# Side-chain requirements of a minibinder against a TetR-type protein

A tryptophan is the most distinctive residue of the site examined here, a helical surface of an HTH tetR-type domain-containing protein. It adjoins a strip of smaller nonpolar residues, bordered by mostly positive charges.

Target sequence: MRDALVTAAFQLFLERGYEQTTVDDIVALAGVGRRSFFRYFPSKEDVVFPDHERCLADMTAFLAASGEDDEPVQRVCDAARLVLRMYAENPAFSVQRYRLTKRVPGLRAYELSVVWRYERALAEYLRERFAGRRDGILRADVIAAAVVAAHNNALRSWLRSDGRDDAEAAVDHALGCVRSAFGTAAPQRIAGAAEDVVVVVARRDAPLWRVVKEIESQLGRN

Starting 65-residue minibinder: MYSKKQIELLEERIPILEQMMDFFEKKMKDDPDNDDIHDLYDIVVYQYFKAMDEYKEIQEEEKRQ

Folding the sequences together gives this model.
């Protein structure tokens, strides 16, 4: 029933265009009444993105429930995993949606507006947690952007594999890199550094990519 | 706080981003499986929403003054 509405909507969106398709068109093709549509979906956008607004609300509530003892970078990484869970719970639908949005630019633009709202929510949380720090706003914005970029890069790769790869492993790895770079957990020791300090020694003329490679080598050792 | 020059540059950038969105939307319809075009479109759209939020904040501050 819900699936019949989604199938009908996707067919019409691809054939006629998103803006030209009405709820009445969808219910007619699905063979159900208009009241049935609104039982499942508050709006036409919710047919394509049925959980995105709820996921944003859940993420916001998760961040609001944070205590002062929660490490902020870990918290925003955990918040981003709610988005992963939404996609991974329905892999076939997530891939179908991905294919649709590639062909319907208006839907992709809407989806990206929601991604931006996720990033803002993470940044707002971090700005509050970093209040009083020198450059706290900049730090919050950079970390929020890094979390979203890492998560979405791994998620996009998974979707392009038609959901065949391990989405959770890829996202966990990407978010792990963010936590290692920005987290306040005990830093890995490098060349006699204090426990809370990471020290990188590089030639003055070394290109940035080589410095980054050395950092990754030091942090990746077992 | 935004300087007058920063506001003027923002007002110039928004229409350019909209034109770039239109351009890439056409390219995506012509070649829907080209991931490079989709990646470029995503960048432009994301920058557009960031610019629109900044502009909205400026308008809100001006109303409060």
């Amino acid at each position: 029933m819900r699936d019949a509405l989604v199938t009908a909507a996707f067919q019409l969106f691809l054939e006629r265009g998103y803006e030209q398709t009405t709820v009445d068109d969808i219910v007619a093709l699905a063979g159900v009444g208009r009241r049935s549509f609104f039982r499942y979906f508050p709006s036409k956008e919710d047919v394509v993105f049925p959980d995105h607004e709820r996921c944003l609300a859940d993420m916001t509530a998760f961040l609001a429930a944070s205590g002062e003892d929660d490490e902020p970078v870990q918290r925003v990484c955990d918040a981003a995993r709610l988005v992963l869970r939404m996609y991974a719970e329905n892999p076939a639908f997530s891939v179908q949606r991905y294919r649709l949005t590639k062909r319907v630019p208006g839907l992709r633009a809407y989806e990206l507006s929601v991604v931006w709202r996720y990033e803002r929510a993470l940044a707002e949380y971090l700005r509050e947690r970093f209040a009083g720090r020198r450059d706290g706003i900049l730090r919050a914005d950079v970390i929020a952007a890094a979390v979203v970029a890492a998560h979405n890069n791994a998620l996009r790769s998974w979707l392009r594999s038609d959901g065949r790869d391990d989405a959770e492993a890829a996202v966990d790895h990407a978010l792990g890199c963010v936590r290692s770079a920005f987290g306040t957990a005990a830093p890995q020791r490098i060349a006699g550094a204090a426990e809370d300090v990471v020290v990188v020694v590089a030639r003055r003329d070394a290109p940035l990519w080589r410095v980054v490679k050395e950092i990754e080598s030091q942090l990746g050792r077992n | 706080m935004y300087s007058k020059k920063q506001i003027e540059l923002l007002e110039e950038r928004i229409p350019i981003l909209e034109q770039m969105m239109d351009f890439f939307e056409k390219k995506m319809k012509d070649d829907p499986d080209n991931d490079d075009i989709h990646d470029l479109y995503d960048i432009v759209v994301y920058q557009y929403f960031k610019a629109m939020d900044e502009y909205k904040e400026i308008q809100e501050e001006e109303k409060r003054q």

The binder lays its second helix along the site, reaching from target K102 and R160 to the tryptophan, W116, and nearby R120. Each trial alters the current lead, meaning the best design so far, initially the starting sequence. All structures and effects described here come from computation rather than experiment.

(1) The first trial combines V to I at position 45 with K to F at position 50, both in the binder's second helix. V45 rests on target A109 and L112, and K50 lies against target W116. The binder bearing both substitutions is predicted to stick to the target less well than the current lead, which is retained. The new side chains touch the same partners, while binder P32 loses contact with target R103. These contacts do not clearly explain the decline, and neither substitution can be blamed individually.

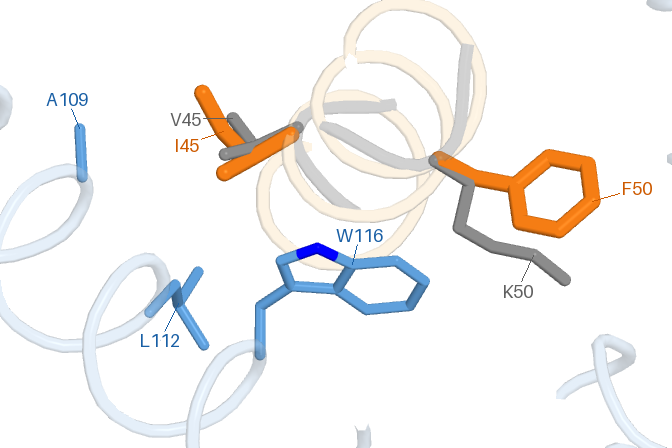
V to I at position 45 and K to F at position 50, with old side chains in gray overlaid on new ones in orange, and target A109, L112 and W116 in blue. These views use one predicted model apiece and draw its polar contacts as dashes; the text counts only contacts that most of the models share.

(2) V to L at position 45 alone changes the side chain facing target A109 and L112. Per the model, this substitution probably lowers affinity sharply, and it is discarded. No reliable bound arrangement emerges. Leucine branches farther from the backbone than valine and may be too long for this close approach between helices.

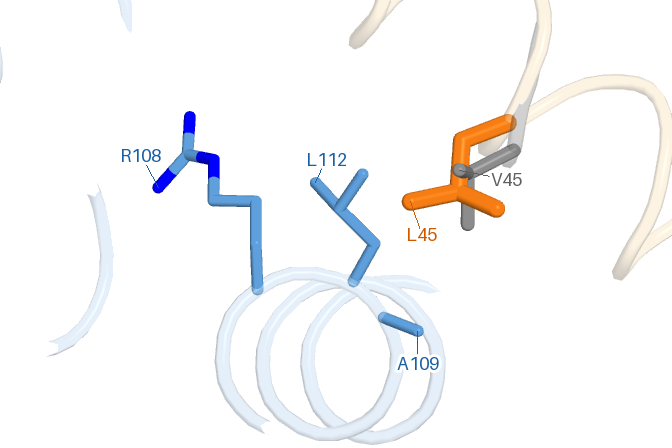
V to L at position 45, with target R108, A109 and L112.

(3) D to Y at position 39 replaces a second-helix aspartate that forms salt bridges with target R156 and R160. With tyrosine installed, the design is expected to prove an inferior binder, so D39 stays. Y39 finds no stable partner, binder D35 loses its hold on R160, and binder P32 leaves target R103. A neutral ring is presumably a poor replacement for a negative charge beside these arginines.

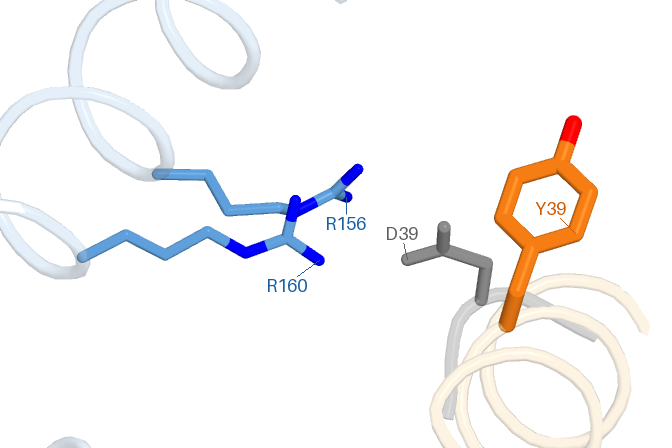
D to Y at position 39, with target R156 and R160.

(4) This trial pairs D to Y at position 33 with D to A at position 53. Binder D33 lies in a loop without lasting target contact, whereas D53, in the second helix, packs against target W116 and R120, hydrogen-bonding to the former and forming a salt bridge with the latter. The variant is predicted to hold the target less tightly than the current lead and is set aside. Y33 remains unengaged, A53 keeps only the packing against W116, and binder P32 loses target R103. The lost polar bonds at position 53 are the likelier cause, although the pairing prevents a firm assignment.

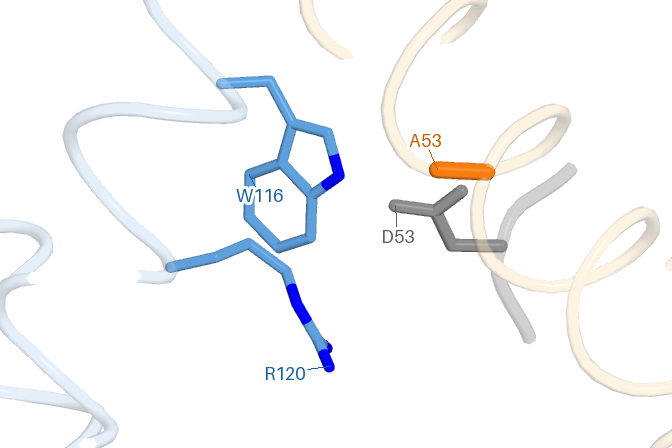
D to A at position 53, with target W116 and R120.

(5) Y to F at position 46 removes the hydroxyl from a second-helix ring that touches target V115, W116 and E119 and hydrogen-bonds to E119. According to the model, affinity is probably about the same, and the current lead keeps Y46. F46 preserves the packing without the hydrogen bond, suggesting that the ring matters more than its hydroxyl.

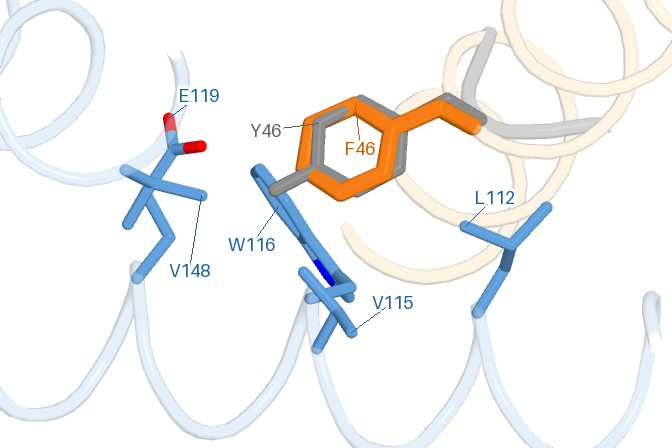
Y to F at position 46, with target L112, V115, W116, E119 and V148.

(6) D to N at position 35 accompanies F to I at position 49. Early in the second helix, D35 forms salt bridges with target K102 and R160; farther along, F49 covers target A109, L112, S113 and W116. With both installed, the design is predicted to be a superior binder, and it becomes the current lead. N35 replaces the salt bridges with hydrogen bonds and still lies against R160. I49 gives up A109 but keeps the other partners, and binder Y46 now reaches L112. The smaller isoleucine may let the helix settle more snugly, but the gain cannot be credited to either substitution alone.

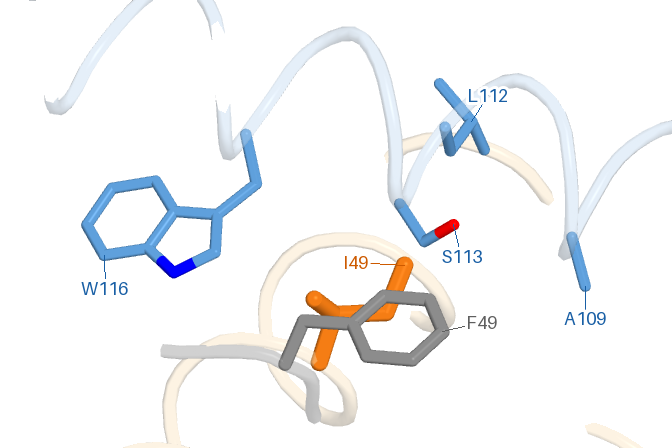
F to I at position 49, with target A109, L112, S113 and W116.

(7) M to G at position 28 removes a first-helix side chain that leans on target P105. The binder bearing glycine is modelled as sticking about as well as the current lead, which retains M28. G28 makes no persistent contact with the target, so the methionine's contribution appears dispensable.

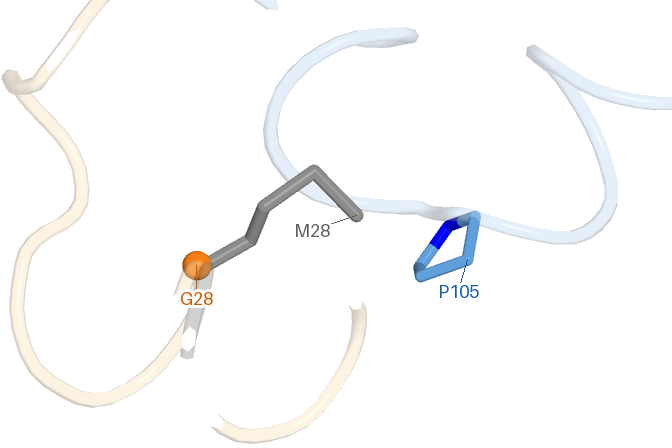
M to G at position 28, with target P105.

(8) D to Y at position 42 is tested with K to M at position 50. In the second helix, D42 forms a salt bridge with target R108 and touches L112, while K50 lies on target W116. The model indicates that the pair probably weakens affinity greatly, and neither substitution is kept. The variant cannot be placed on the target with confidence, leaving its contacts unknown. Lost charge and added bulk at position 42 offer a plausible explanation, though M50 may contribute.

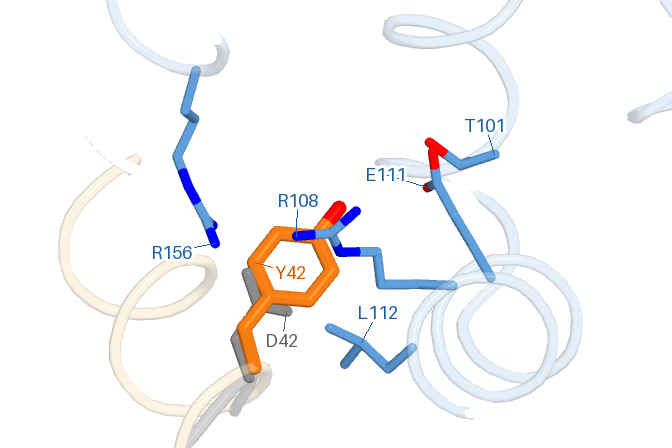
D to Y at position 42, overlaid on the earlier pose, with target T101, R108, E111, L112 and R156.

(9) D to I at position 42 changes only the aspartate that meets target R108 and L112. With isoleucine installed, the design is expected to be a far inferior binder, and D42 is retained. Again, the computed binding mode is uncertain. Replacing this aspartate is thus enough for a large predicted loss, probably because a nonpolar neighbour for L112 cannot make up for leaving R108 without its countercharge.

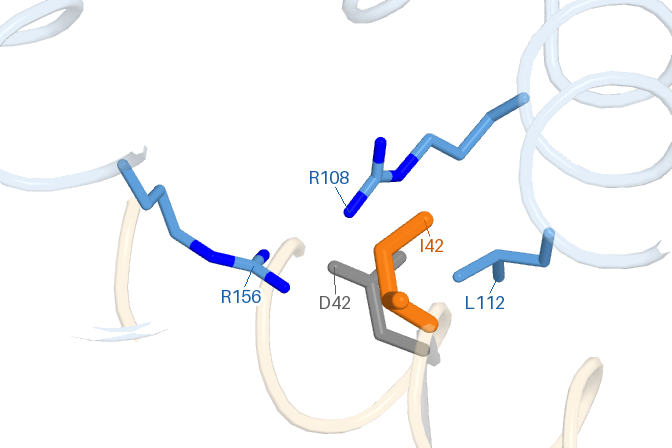
D to I at position 42, overlaid on the earlier pose, with target R108, L112 and R156.

(10) D to L at position 53 replaces the carboxylate that hydrogen-bonds to target W116 and pairs with target R120. The binder bearing leucine is predicted to stick far less well than the current lead and is dropped. No dependable complex is obtained. Like the alanine in trial 4, leucine can form neither polar bond, and its greater bulk may explain the steeper decline.

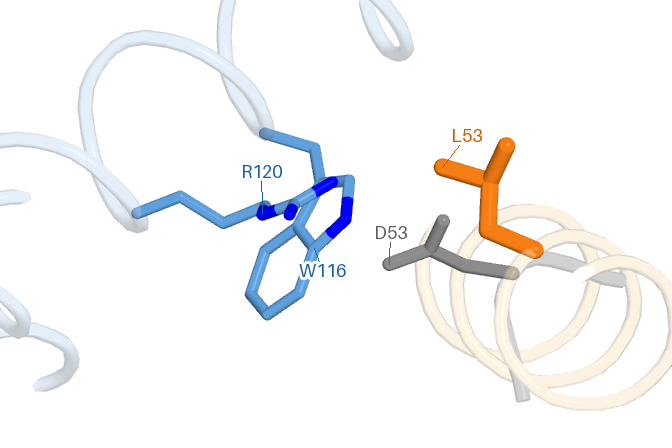
D to L at position 53, with target W116 and R120.

(11) D to L at position 42 is combined with I to K at position 49. Binder D42 engages target R108 and L112, and I49 sits among target L112, S113 and W116. Per the model, affinity probably falls steeply, so the current lead stands. The binder's placement is too uncertain to define new contacts. The result fits the other replacements of D42, but lysine could add its own penalty by bringing charge onto a largely nonpolar patch.

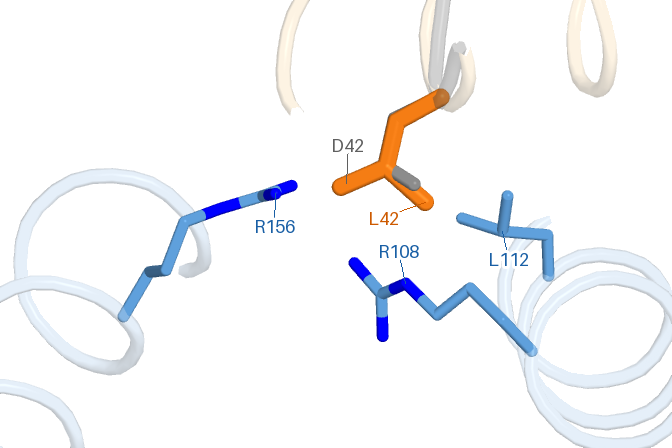
D to L at position 42, overlaid on the earlier pose, with target R108, L112 and R156.

(12) Y to W at position 41 enlarges a second-helix ring that rests on target P105 and R108 and hydrogen-bonds to the P105 backbone. With tryptophan installed, the design is expected to prove a superior binder, and it is carried forward as the current lead. W41 loses the hydrogen bond but keeps the packing and extends to target A109. The broader nonpolar surface of the indole seems to outweigh the lost bond.

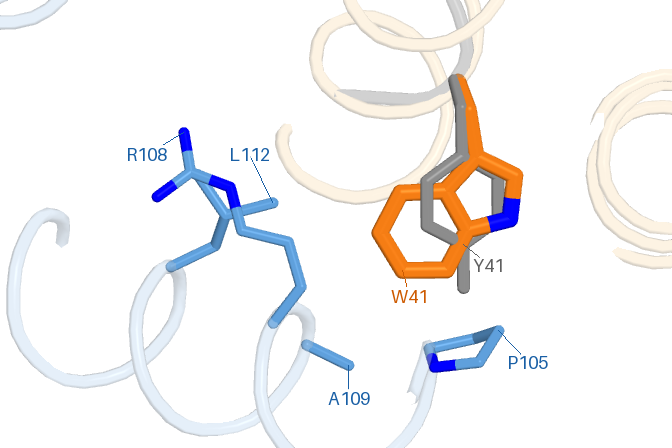
Y to W at position 41, with the old binder overlaid on the new pose beside target P105, R108, A109 and L112.

(13) E to F at position 25 alters a first-helix residue that touches target P105. The binder bearing phenylalanine is predicted to hold the target about as well as the current lead, so E25 remains. F25 also touches P105, and binder D53 gains packing against target W116. As with position 28, side-chain identity at this edge of the interface appears to matter little.

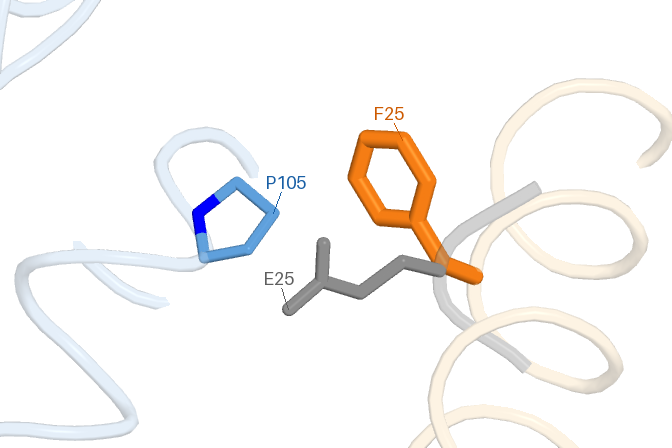
E to F at position 25, with target P105.

(14) W to M at position 41 puts a flexible chain in place of the ring spanning target P105, R108 and A109. In the model, this substitution probably reduces affinity, and W41 is kept. M41 maintains no contact with the target, although binder D53 gains packing against target W116. A broad, rigid ring seems better able to cover this surface.

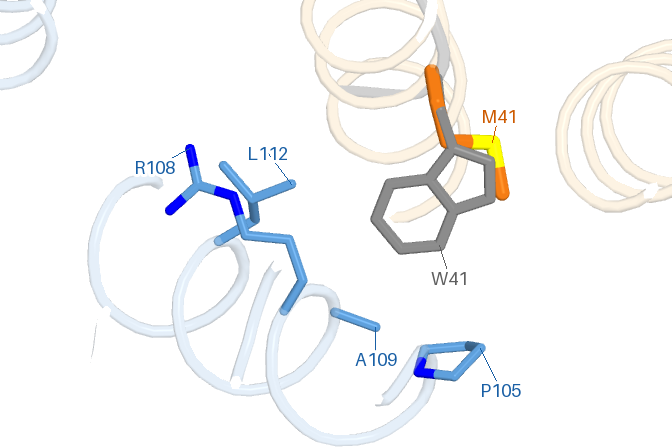
W to M at position 41, with target P105, R108, A109 and L112.

(15) Y to W at position 46 enlarges the ring that contacts target L112, V115 and W116 and hydrogen-bonds to E119. With this tryptophan installed, the design is predicted to be an inferior binder, and Y46 stays. W46 keeps the nonpolar partners but loses the bond to E119. Since phenylalanine gives up that bond without evident cost in trial 5, the size or shape of the indole is the more likely problem.

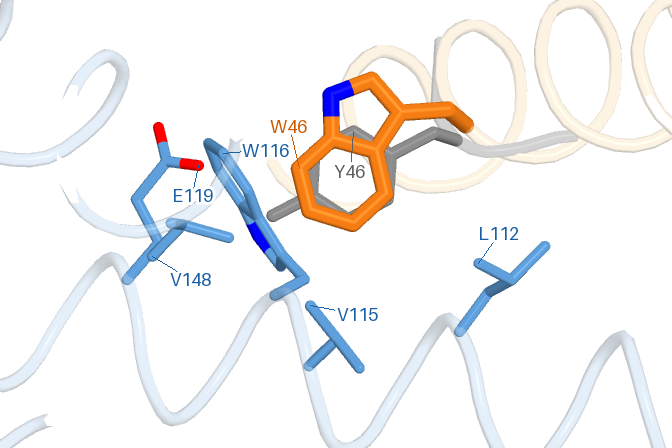
Y to W at position 46, with target L112, V115, W116, E119 and V148.

The best design overall is that of trial 12, which carries D to N at position 35, Y to W at position 41 and F to I at position 49. Its interface is modelled with confidence, and it is predicted to bind far better than the starting design.

Final sequence: MYSKKQIELLEERIPILEQMMDFFEKKMKDDPDNNDIHDLWDIVVYQYIKAMDEYKEIQEEEKRQ

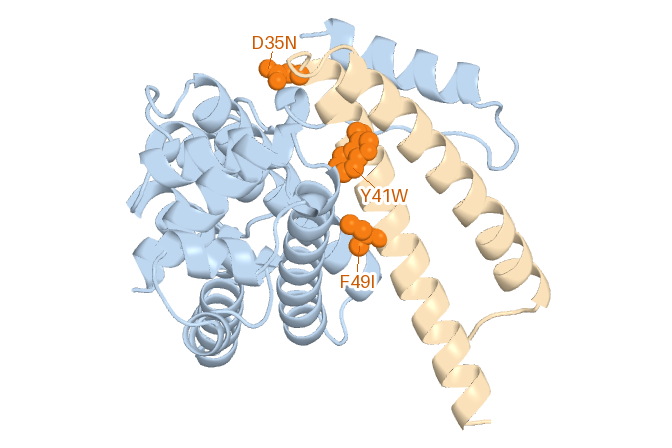
The whole final complex, with the target in pale blue, the binder in pale orange and the side chains that differ from the start as orange spheres.

Against this target, the predictions favor a helix that combines well-placed acids with closely fitted nonpolar side chains. Aspartate is preferred at binder position 39, facing target R156 and R160, at position 42, facing R108, and at position 53, facing W116 and R120. Every variant with a nonpolar or aromatic residue at one of these positions has weaker predicted binding, with consistently large losses at position 42.

Along the nonpolar strip, the predictions favor a broad aromatic ring at binder position 41, a small valine at 45, and tyrosine or phenylalanine at 46. Isoleucine at 49 and asparagine at 35 are supported only as a pair, while first-helix positions 25 and 28 appear tolerant. Besides preserving the key aspartates, the computed results advise avoiding methionine at 41, a larger side chain at 45 and tryptophan at 46.